The target is a bacterial DUF2693 domain-containing protein: MKQKKRPASQTEAMKLRWKKRIVFEKGYTEMCAEWMAERLEALTDHLQYGHAAIAYQKQNGDFKLVKATLIYYEAEFHKKYDPTQIEGAVVYWNVDEQRWTTFQMENFMEWRPIV

The starting binder is a nanobody, numbered sequentially along its chain: EVQLLESGGGEVQPGGSLRLSCAASGFTVGDYLMSWYRQAPGKQREWVSVINTKGGTAYAESVKGRFTISRDNAKNTLYLQMSSLRAEDTAVYYCVRFNPGIGVPTKIDKEYWGQGTLVTVKP

Co-folded model of the target and the binder:
């Protein structure tokens, strides 16, 4: 049986949880936090099949622009990637540094695909 | 064609204020991740501040509380309001557009940088 992307209602619940966290952690407007949650959902979908440049601020204040992917996730962790399990930390493979790392979703600024 | 033109730099005394402007053409500033960087003499370029398309902002620790990034979409202009200026803020300030908007990234990605505007804070 082909594995499906999660049900639409589960996706909307996930994005609502992310939006609420972003508002709570950063005090952004509802509009900004909603946009970030939608961009993050699209990012986590894209990273499973491709590369992206991601802009975010590290907890120590540094600004990062990284090349990221999740293509190796299933092979490395022996389970399918499930973005509904994200509570705050978004994991990615840093292509240039050749290691797994994370960023906190509320520190996300933007991403673009890399082809 | 994408162009970024910074202005508003100059000489100030310590504790003074300046407002930098970055007039953009060829794109809408509100559609892109926009940033300020600076480069002091003999040093590498340093990130200062960033604003995303929906108004989320972040600041380097060295400027937090003193600098404010903003934009005016009607004027297609990015701003950096600087206050409580210090000697270590002396640098050429650059407006930068990151390319997370509509576009096809390649193995060679290109960030668009302005020519810079000099800020000198007297000792």
């Amino acid at each position: 049986m082909k594995q499906k992307k999660r049900p639409a209602s589960q996706t909307e619940a996930m994005k609502l949880r992310w939006k609420k966290r972003i508002v709570f952690e950063k005090g952004y407007t509802e509009m900004c936090a909603e946009w970030m949650a939608e961009r993050l959902e699209a990012l986590t979908d894209h990273l499973q099949y491709g590369h992206a440049a991601i802009a975010y601020q590290k907890q120590n204040g540094d600004f990062k622009l990284v090349k990221a992917t999740l293509i190796y996730y299933e092979a490395e962790f022996h389970k399918k990637y499930d973005p509904t399990q994200i509570e705050g930390a978004v994991v990615y493979w840093n292509v240039d540094e050749q290691r797994w790392t994370t960023f906190q979703m509320e520190n996300f600024m933007e991403w673009r695909p890399i082809v | 064609e994408v162009q970024l033109l910074e202005s508003g730099g100059g000489e100030v005394q310590p504790g003074g204020s300046l407002r930098l402007s970055c007039a953009a053409s060829g794109f809408t500033v509100g559609d892109y991740l926009m940033s300020w960087y600076r480069q002091a003499p003999g040093k590498q370029r340093e990130w200062v501040s960033v604003i995303n398309t929906k108004g989320g902002t972040a600041y380097a620790e060295s400027v937090k509380g003193r600098f404010t990034i903003s934009r005016d979409n009607a004027k297609n202009t990015l701003y950096l309001q600087m206050s409580s200026l210090r000697a270590e803020d002396t640098a050429v300030y650059y407006c930068v557009r990151f390319n997370p908007g509509i576009g096809v990234p390649t193995k060679i990605d290109k960030e668009y940088w302005g020519q810079g505007t000099l800020v000198t804070v007297k000792p």

Every structure here is a computed model of the two proteins together, and every outcome is a prediction rather than a measurement.

What happens with K to L at position 54, in the binder's CDR2 loop? The modelled interface deteriorates sharply. K54 rests against C32 and W35 on a target helix, but with leucine the nanobody has no reliable placement at all. Those nonpolar neighbours might seem to suit leucine, so its branched shape may be the problem.

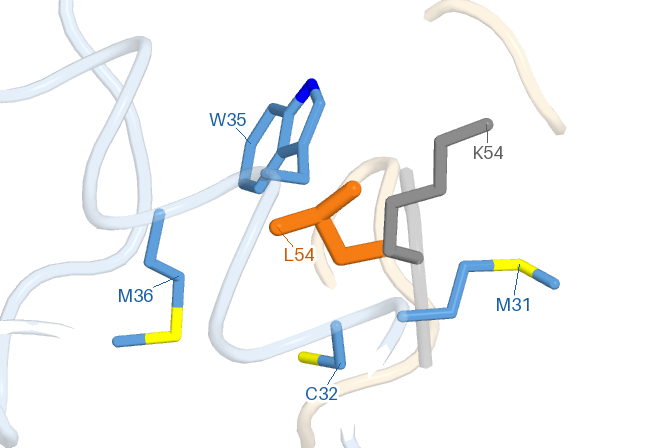
K to L at position 54, laid onto the earlier pose, with the old side chain gray, the new one orange and target M31, C32, W35 and M36 blue. In every panel, a dashed line is a polar contact in that particular model; the discussion ignores those that don't recur across predictions.

How does a smaller residue fare, with K to S at position 54? Again the modelled interface deteriorates badly, leaving no trustworthy pose to inspect. Serine may be too short to replace lysine's contacts with target C32 and W35, which the starting design could depend on. K54 stays.

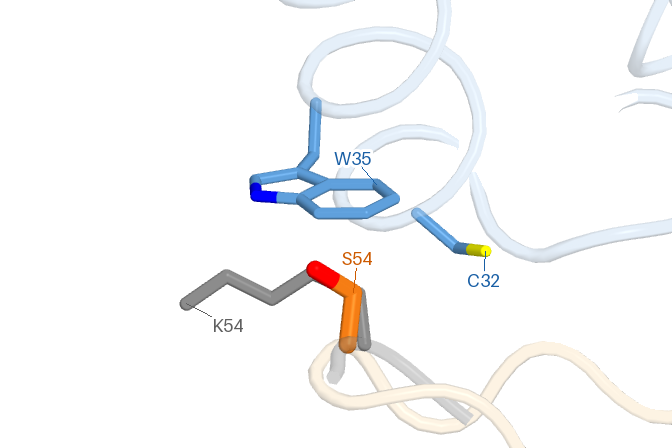
K to S at position 54, beside target C32 and W35.

What about A to Y at position 58, further along CDR2? The result is a large deterioration of the modelled interface. Alanine sits against target Q57, while the tyrosine candidate cannot be placed with confidence. This design may struggle to accommodate the ring or its hydroxyl, though without a pose that is a guess.

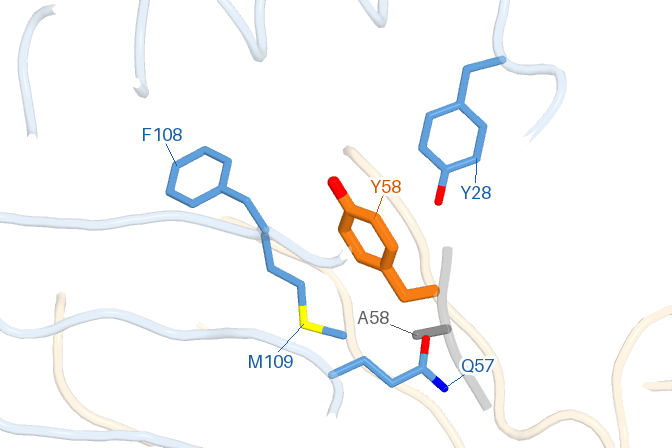
A to Y at position 58, with target Y28, Q57, F108 and M109.

What does P to L at position 100 do in CDR3? The modelled interface improves greatly. Proline lies against only E110 of the target, whereas leucine also reaches I54, A55, L65 and W111, a largely hydrophobic patch on the target's strands. Elsewhere, binder T53 gains a hydrogen bond to target E110, and binder I102 and V104 settle against target R39 and R112, respectively. Leucine probably covers surface that proline leaves bare, and removing proline's backbone constraint may help the loop adjust. This candidate becomes the best design so far.

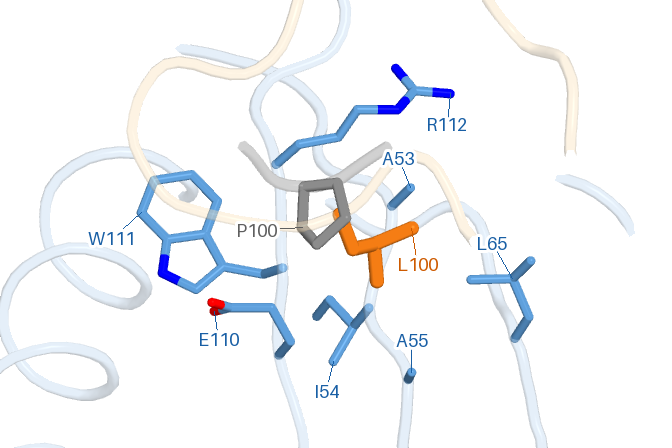
P to L at position 100, among target A53, I54, A55, L65, E110, W111 and R112.

With L100 in place, does D to T at position 109 matter? The modelled interface is about the same, so D109 stays. This CDR3 aspartate forms a salt bridge with target R112, while threonine simply leans on the arginine. Binder T53 also loses its hydrogen bond to target E110, and L100 its contact with target I54. The charge pair appears dispensable, as salt bridges often are when water competes for them.

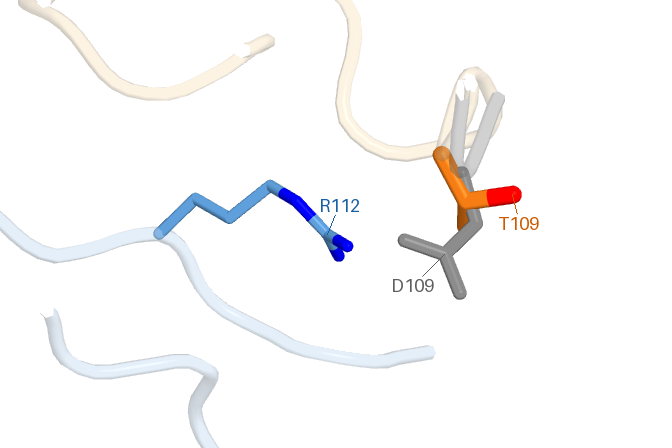
D to T at position 109, next to target R112.

How does CDR2 respond to V to W at position 50? The modelled interface deteriorates severely. Valine nestles against the target's hydrophobic F63 and M109, and with tryptophan no dependable arrangement emerges. A likely reading is that valine already fills the space, and the much larger indole would push the surfaces apart.

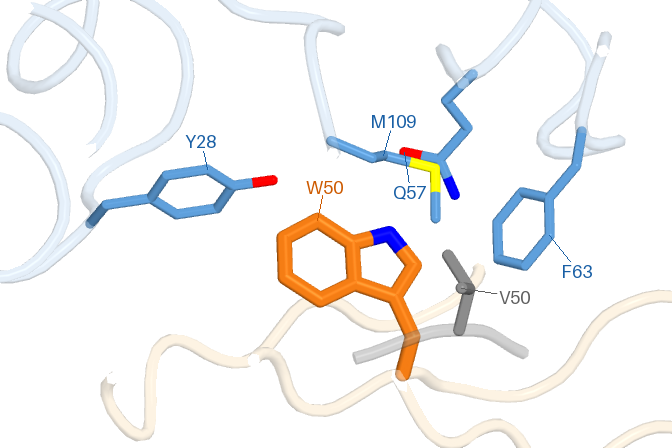
V to W at position 50, with target Y28, Q57, F63 and M109.

What comes of G to I at position 55? The modelled interface is essentially unchanged, and the glycine is retained. In CDR2, G55 only grazes target C32, while isoleucine makes fuller contact with both T29 and C32. There is room for a side chain, but the added packing may be offset by the loss of glycine's backbone freedom.

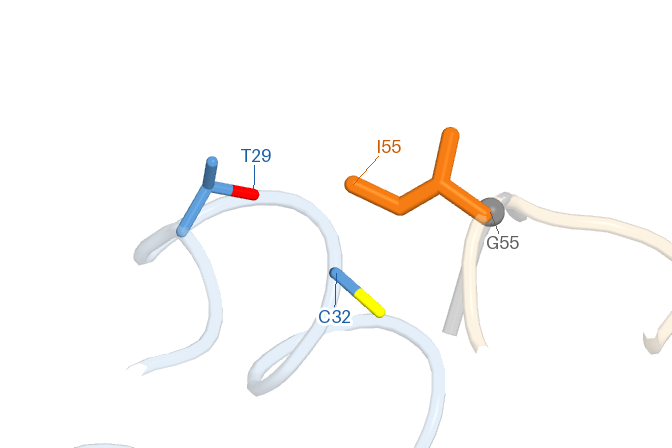
G to I at position 55, near target T29 and C32.

Does I to L at position 102, in CDR3, make a difference? The modelled interface holds steady, and I102 remains. Both isomers lie against target R39, whose long side chain offers nonpolar surface as well as charge. The hydrogen bond from binder T53 to target E110 disappears again without evident cost.

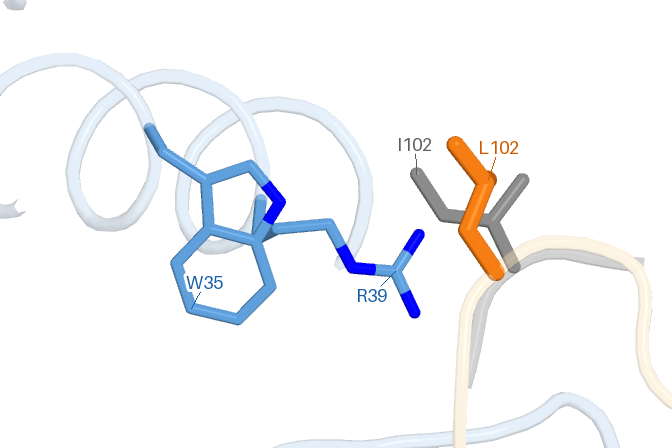
I to L at position 102, alongside target W35 and R39.

What if the acid is lengthened, with D to E at position 109? Little changes in the modelled interface, and the substitution is set aside. Glutamate keeps the charge but only brushes target R112, giving up aspartate's salt bridge. Binder W47 also loses touch with target Q57, and binder T53 its hydrogen bond to E110. As with threonine, the salt bridge looks optional.

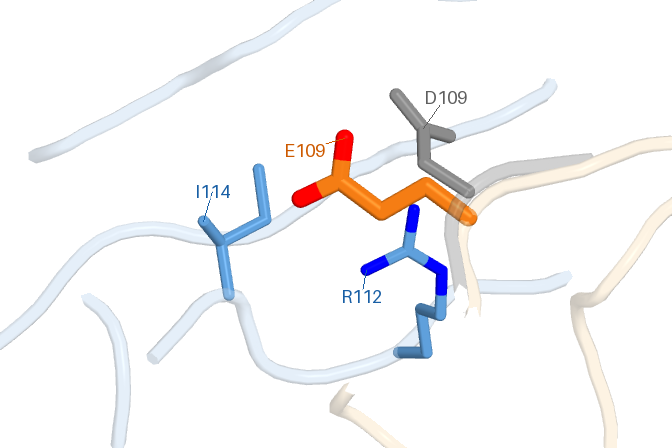
D to E at position 109, with target R112 and I114.

Where does A to T at position 58 lead? It leaves the modelled interface about level, so alanine stays. In the best design so far, A58 skims target Q57 and M109. Threonine presses against both and hydrogen bonds to Q57, but that bond may only repay the cost of taking the polar groups out of water.

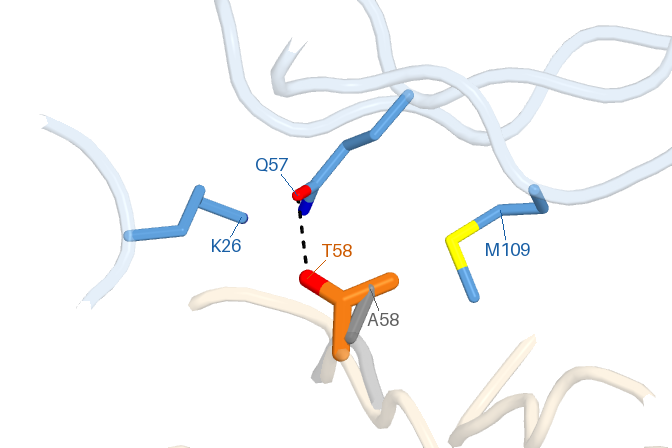
A to T at position 58, beside target K26, Q57 and M109.

And next door, what about Y to M at position 59? The modelled interface neither improves nor deteriorates appreciably, and Y59 is kept. Either residue hydrogen bonds to target Q57 through its backbone, which plausibly explains why exchanging the side chain matters so little.

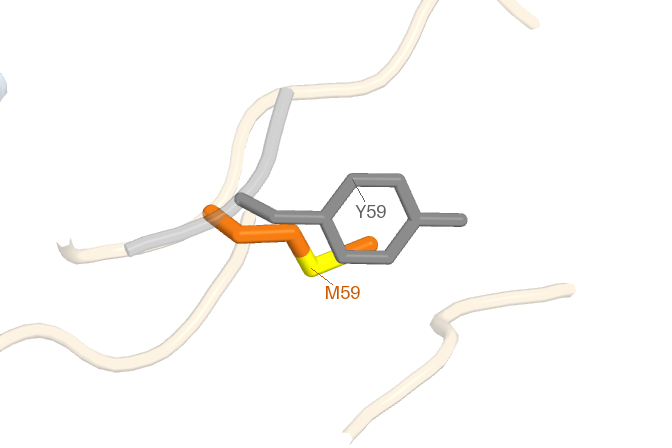
Y to M at position 59, with no target residue close enough to draw.

What is the effect of I to T at position 108, in CDR3? The modelled interface deteriorates. Isoleucine has only a glancing contact with target R112, and threonine has no consistent contact at all. The rest of the loop shifts: N99 gains a hydrogen bond to target R112, L100 meets target A53 and P105 meets R112, while I102 and V104 lose their respective holds on target R39 and R112. Isoleucine may therefore matter by supporting the loop's shape, and it stays.

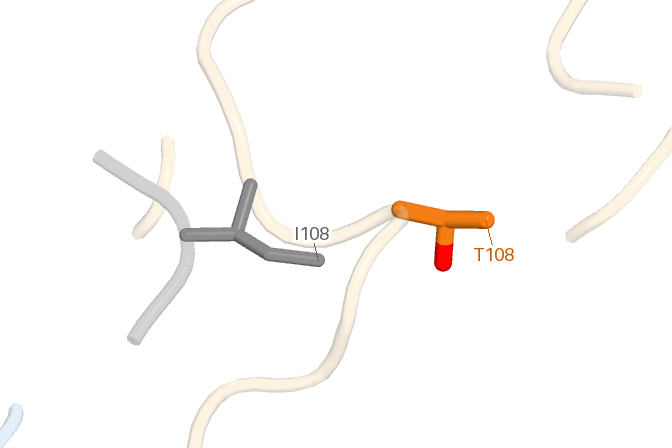
I to T at position 108, with the old binder laid onto the new pose and no target residue near enough to draw.

What happens when a side chain is removed, with K to G at position 54? The modelled interface improves, making this the best design so far. Glycine only just reaches target C32 and W35, where lysine lay against both, and binder L33 picks up a contact with target F63. The local contacts do not explain the gain, but glycine may allow a backbone turn that other residues disfavor. Leucine and serine were tested before L100 arrived, so the comparison is imperfect: a better anchored CDR3 may have made lysine's packing expendable.

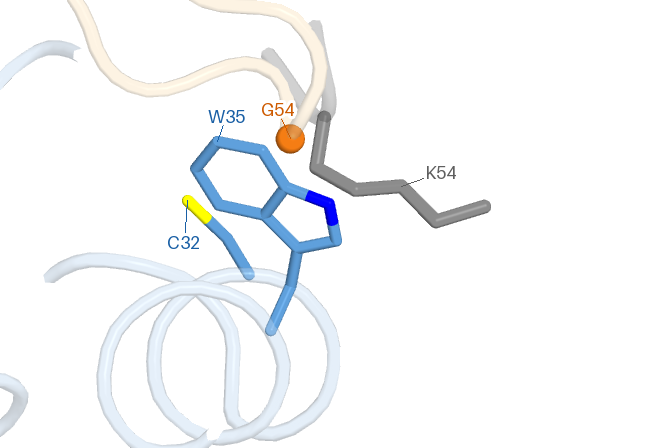
K to G at position 54, next to target C32 and W35.

How does L to N at position 33 play out in CDR1? The modelled interface deteriorates steeply, so leucine is retained. L33 spans target F63, M109 and E110, while asparagine keeps only E110. Binder T53 and N99 also lose their hydrogen bonds to target E110 and R112, and L100 parts from target L65. The two side chains are similar in size, which suggests that a polar amide is a poor partner for this hydrophobic surface.

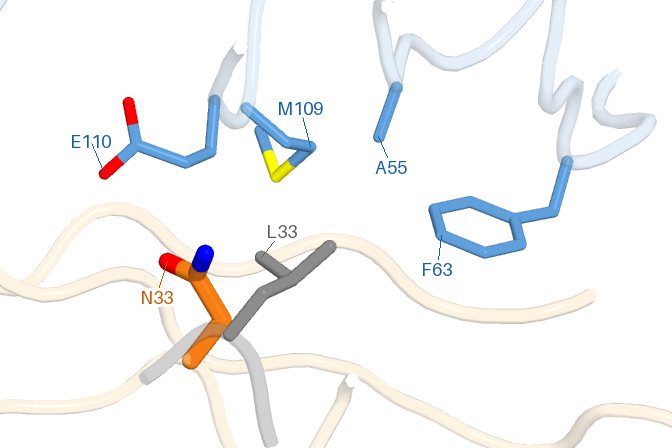
L to N at position 33, with target A55, F63, M109 and E110.

What does A to F at position 58 bring? The modelled interface improves, and F58 joins G54 and L100 in the best design so far. Alanine rests on target Q57, whereas the phenyl ring reaches K26, Y28, N107 and M109. Binder W47 and T53 add packing against target M109 and E110, and the backbone of G101 hydrogen bonds to target R39, although L33 lets go of target F63. The ring seems to fill a site that alanine and threonine are too small to span. Tyrosine's very different result could reflect its hydroxyl or the absence of G54 and L100 in that candidate.

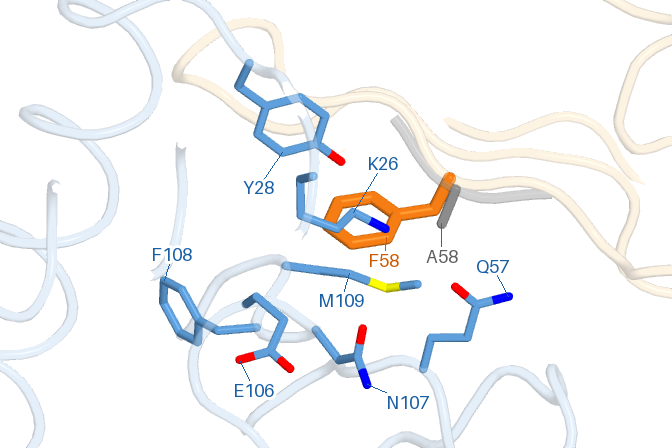
A to F at position 58, among target K26, Y28, Q57, N107 and M109.

How does an aromatic ring do in CDR3, with I to Y at position 102? The modelled interface comes out much the same, and isoleucine stays. Both residues lie against target W35 and R39. Y102 adds a backbone hydrogen bond to target E110, while binder T53 loses its packing against W35. Taken with the leucine result, this suggests that several bulky side chains serve equally well.

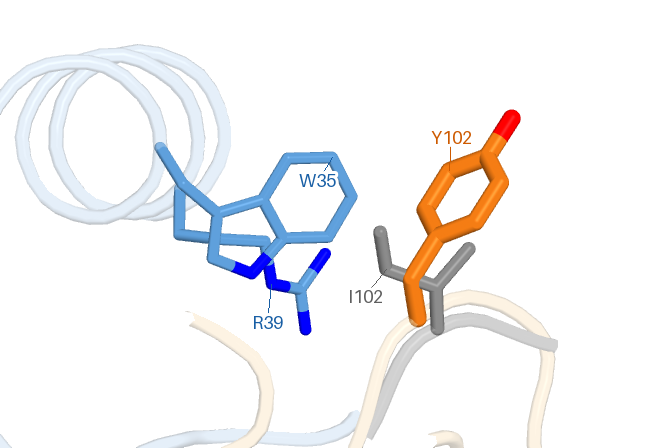
I to Y at position 102, beside target W35 and R39.

Does T to M at position 106 change anything? There is no real shift in the modelled interface, and the substitution is not carried forward. This CDR3 threonine lightly touches target R112, P113 and V115, while methionine finds no lasting partner, and binder L100 loses contact with R112. The position appears peripheral.

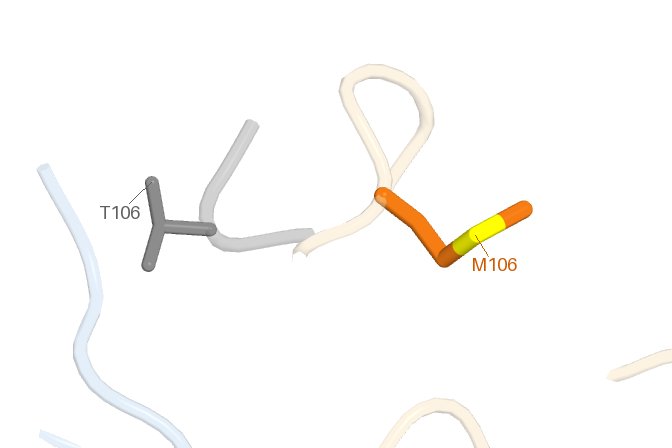
T to M at position 106, with the old binder laid onto the new pose and no target residue within drawing range.

The best design overall combines K to G at position 54, A to F at position 58 and P to L at position 100. Its modelled interface is confidently predicted and greatly improved over the start.

Its sequence is: EVQLLESGGGEVQPGGSLRLSCAASGFTVGDYLMSWYRQAPGKQREWVSVINTGGGTFYAESVKGRFTISRDNAKNTLYLQMSSLRAEDTAVYYCVRFNLGIGVPTKIDKEYWGQGTLVTVKP

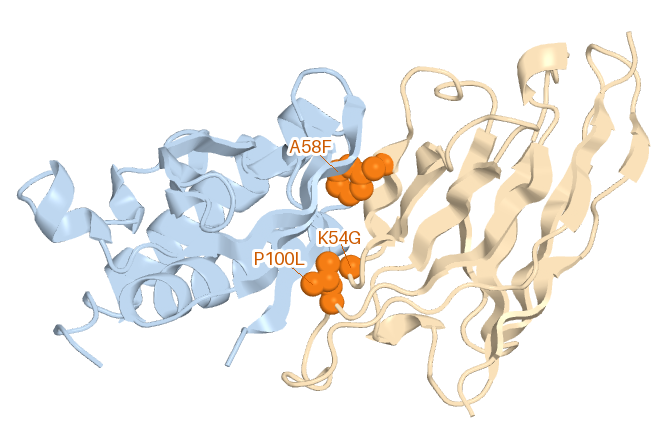
The whole final complex, with the target pale blue, the binder pale orange and the side chains that differ from the start as orange spheres.

For this target, the predictions favor well-fitted hydrophobic side chains over its strands. The largest gain comes from leucine at binder position 100, which in the final model covers target A53, A55, L65 and W111. Phenylalanine at 58 extends the interface toward target Y28 and M109, at least alongside L100 and a flexible glycine at 54. Around target F63 and M109, the models prefer a compact valine at 50 and a nonpolar leucine at 33. Binder W47 and F98 also cover this surface, though neither was varied.

Backbone hydrogen bonds from binder T57, Y59, N99 and G101 surround that packing, and isoleucine at 108 seems worth keeping for the shape of CDR3. Positions 55, 59, 102, 106 and 109 tolerate the substitutions tried, and neither an extra hydrogen bond nor the salt bridge to target R112 brings a clear predicted benefit. The predictions argue against tryptophan's bulk at 50, polar replacements at 33 and 108 and, at least in the starting design, leucine or serine at 54 and tyrosine at 58.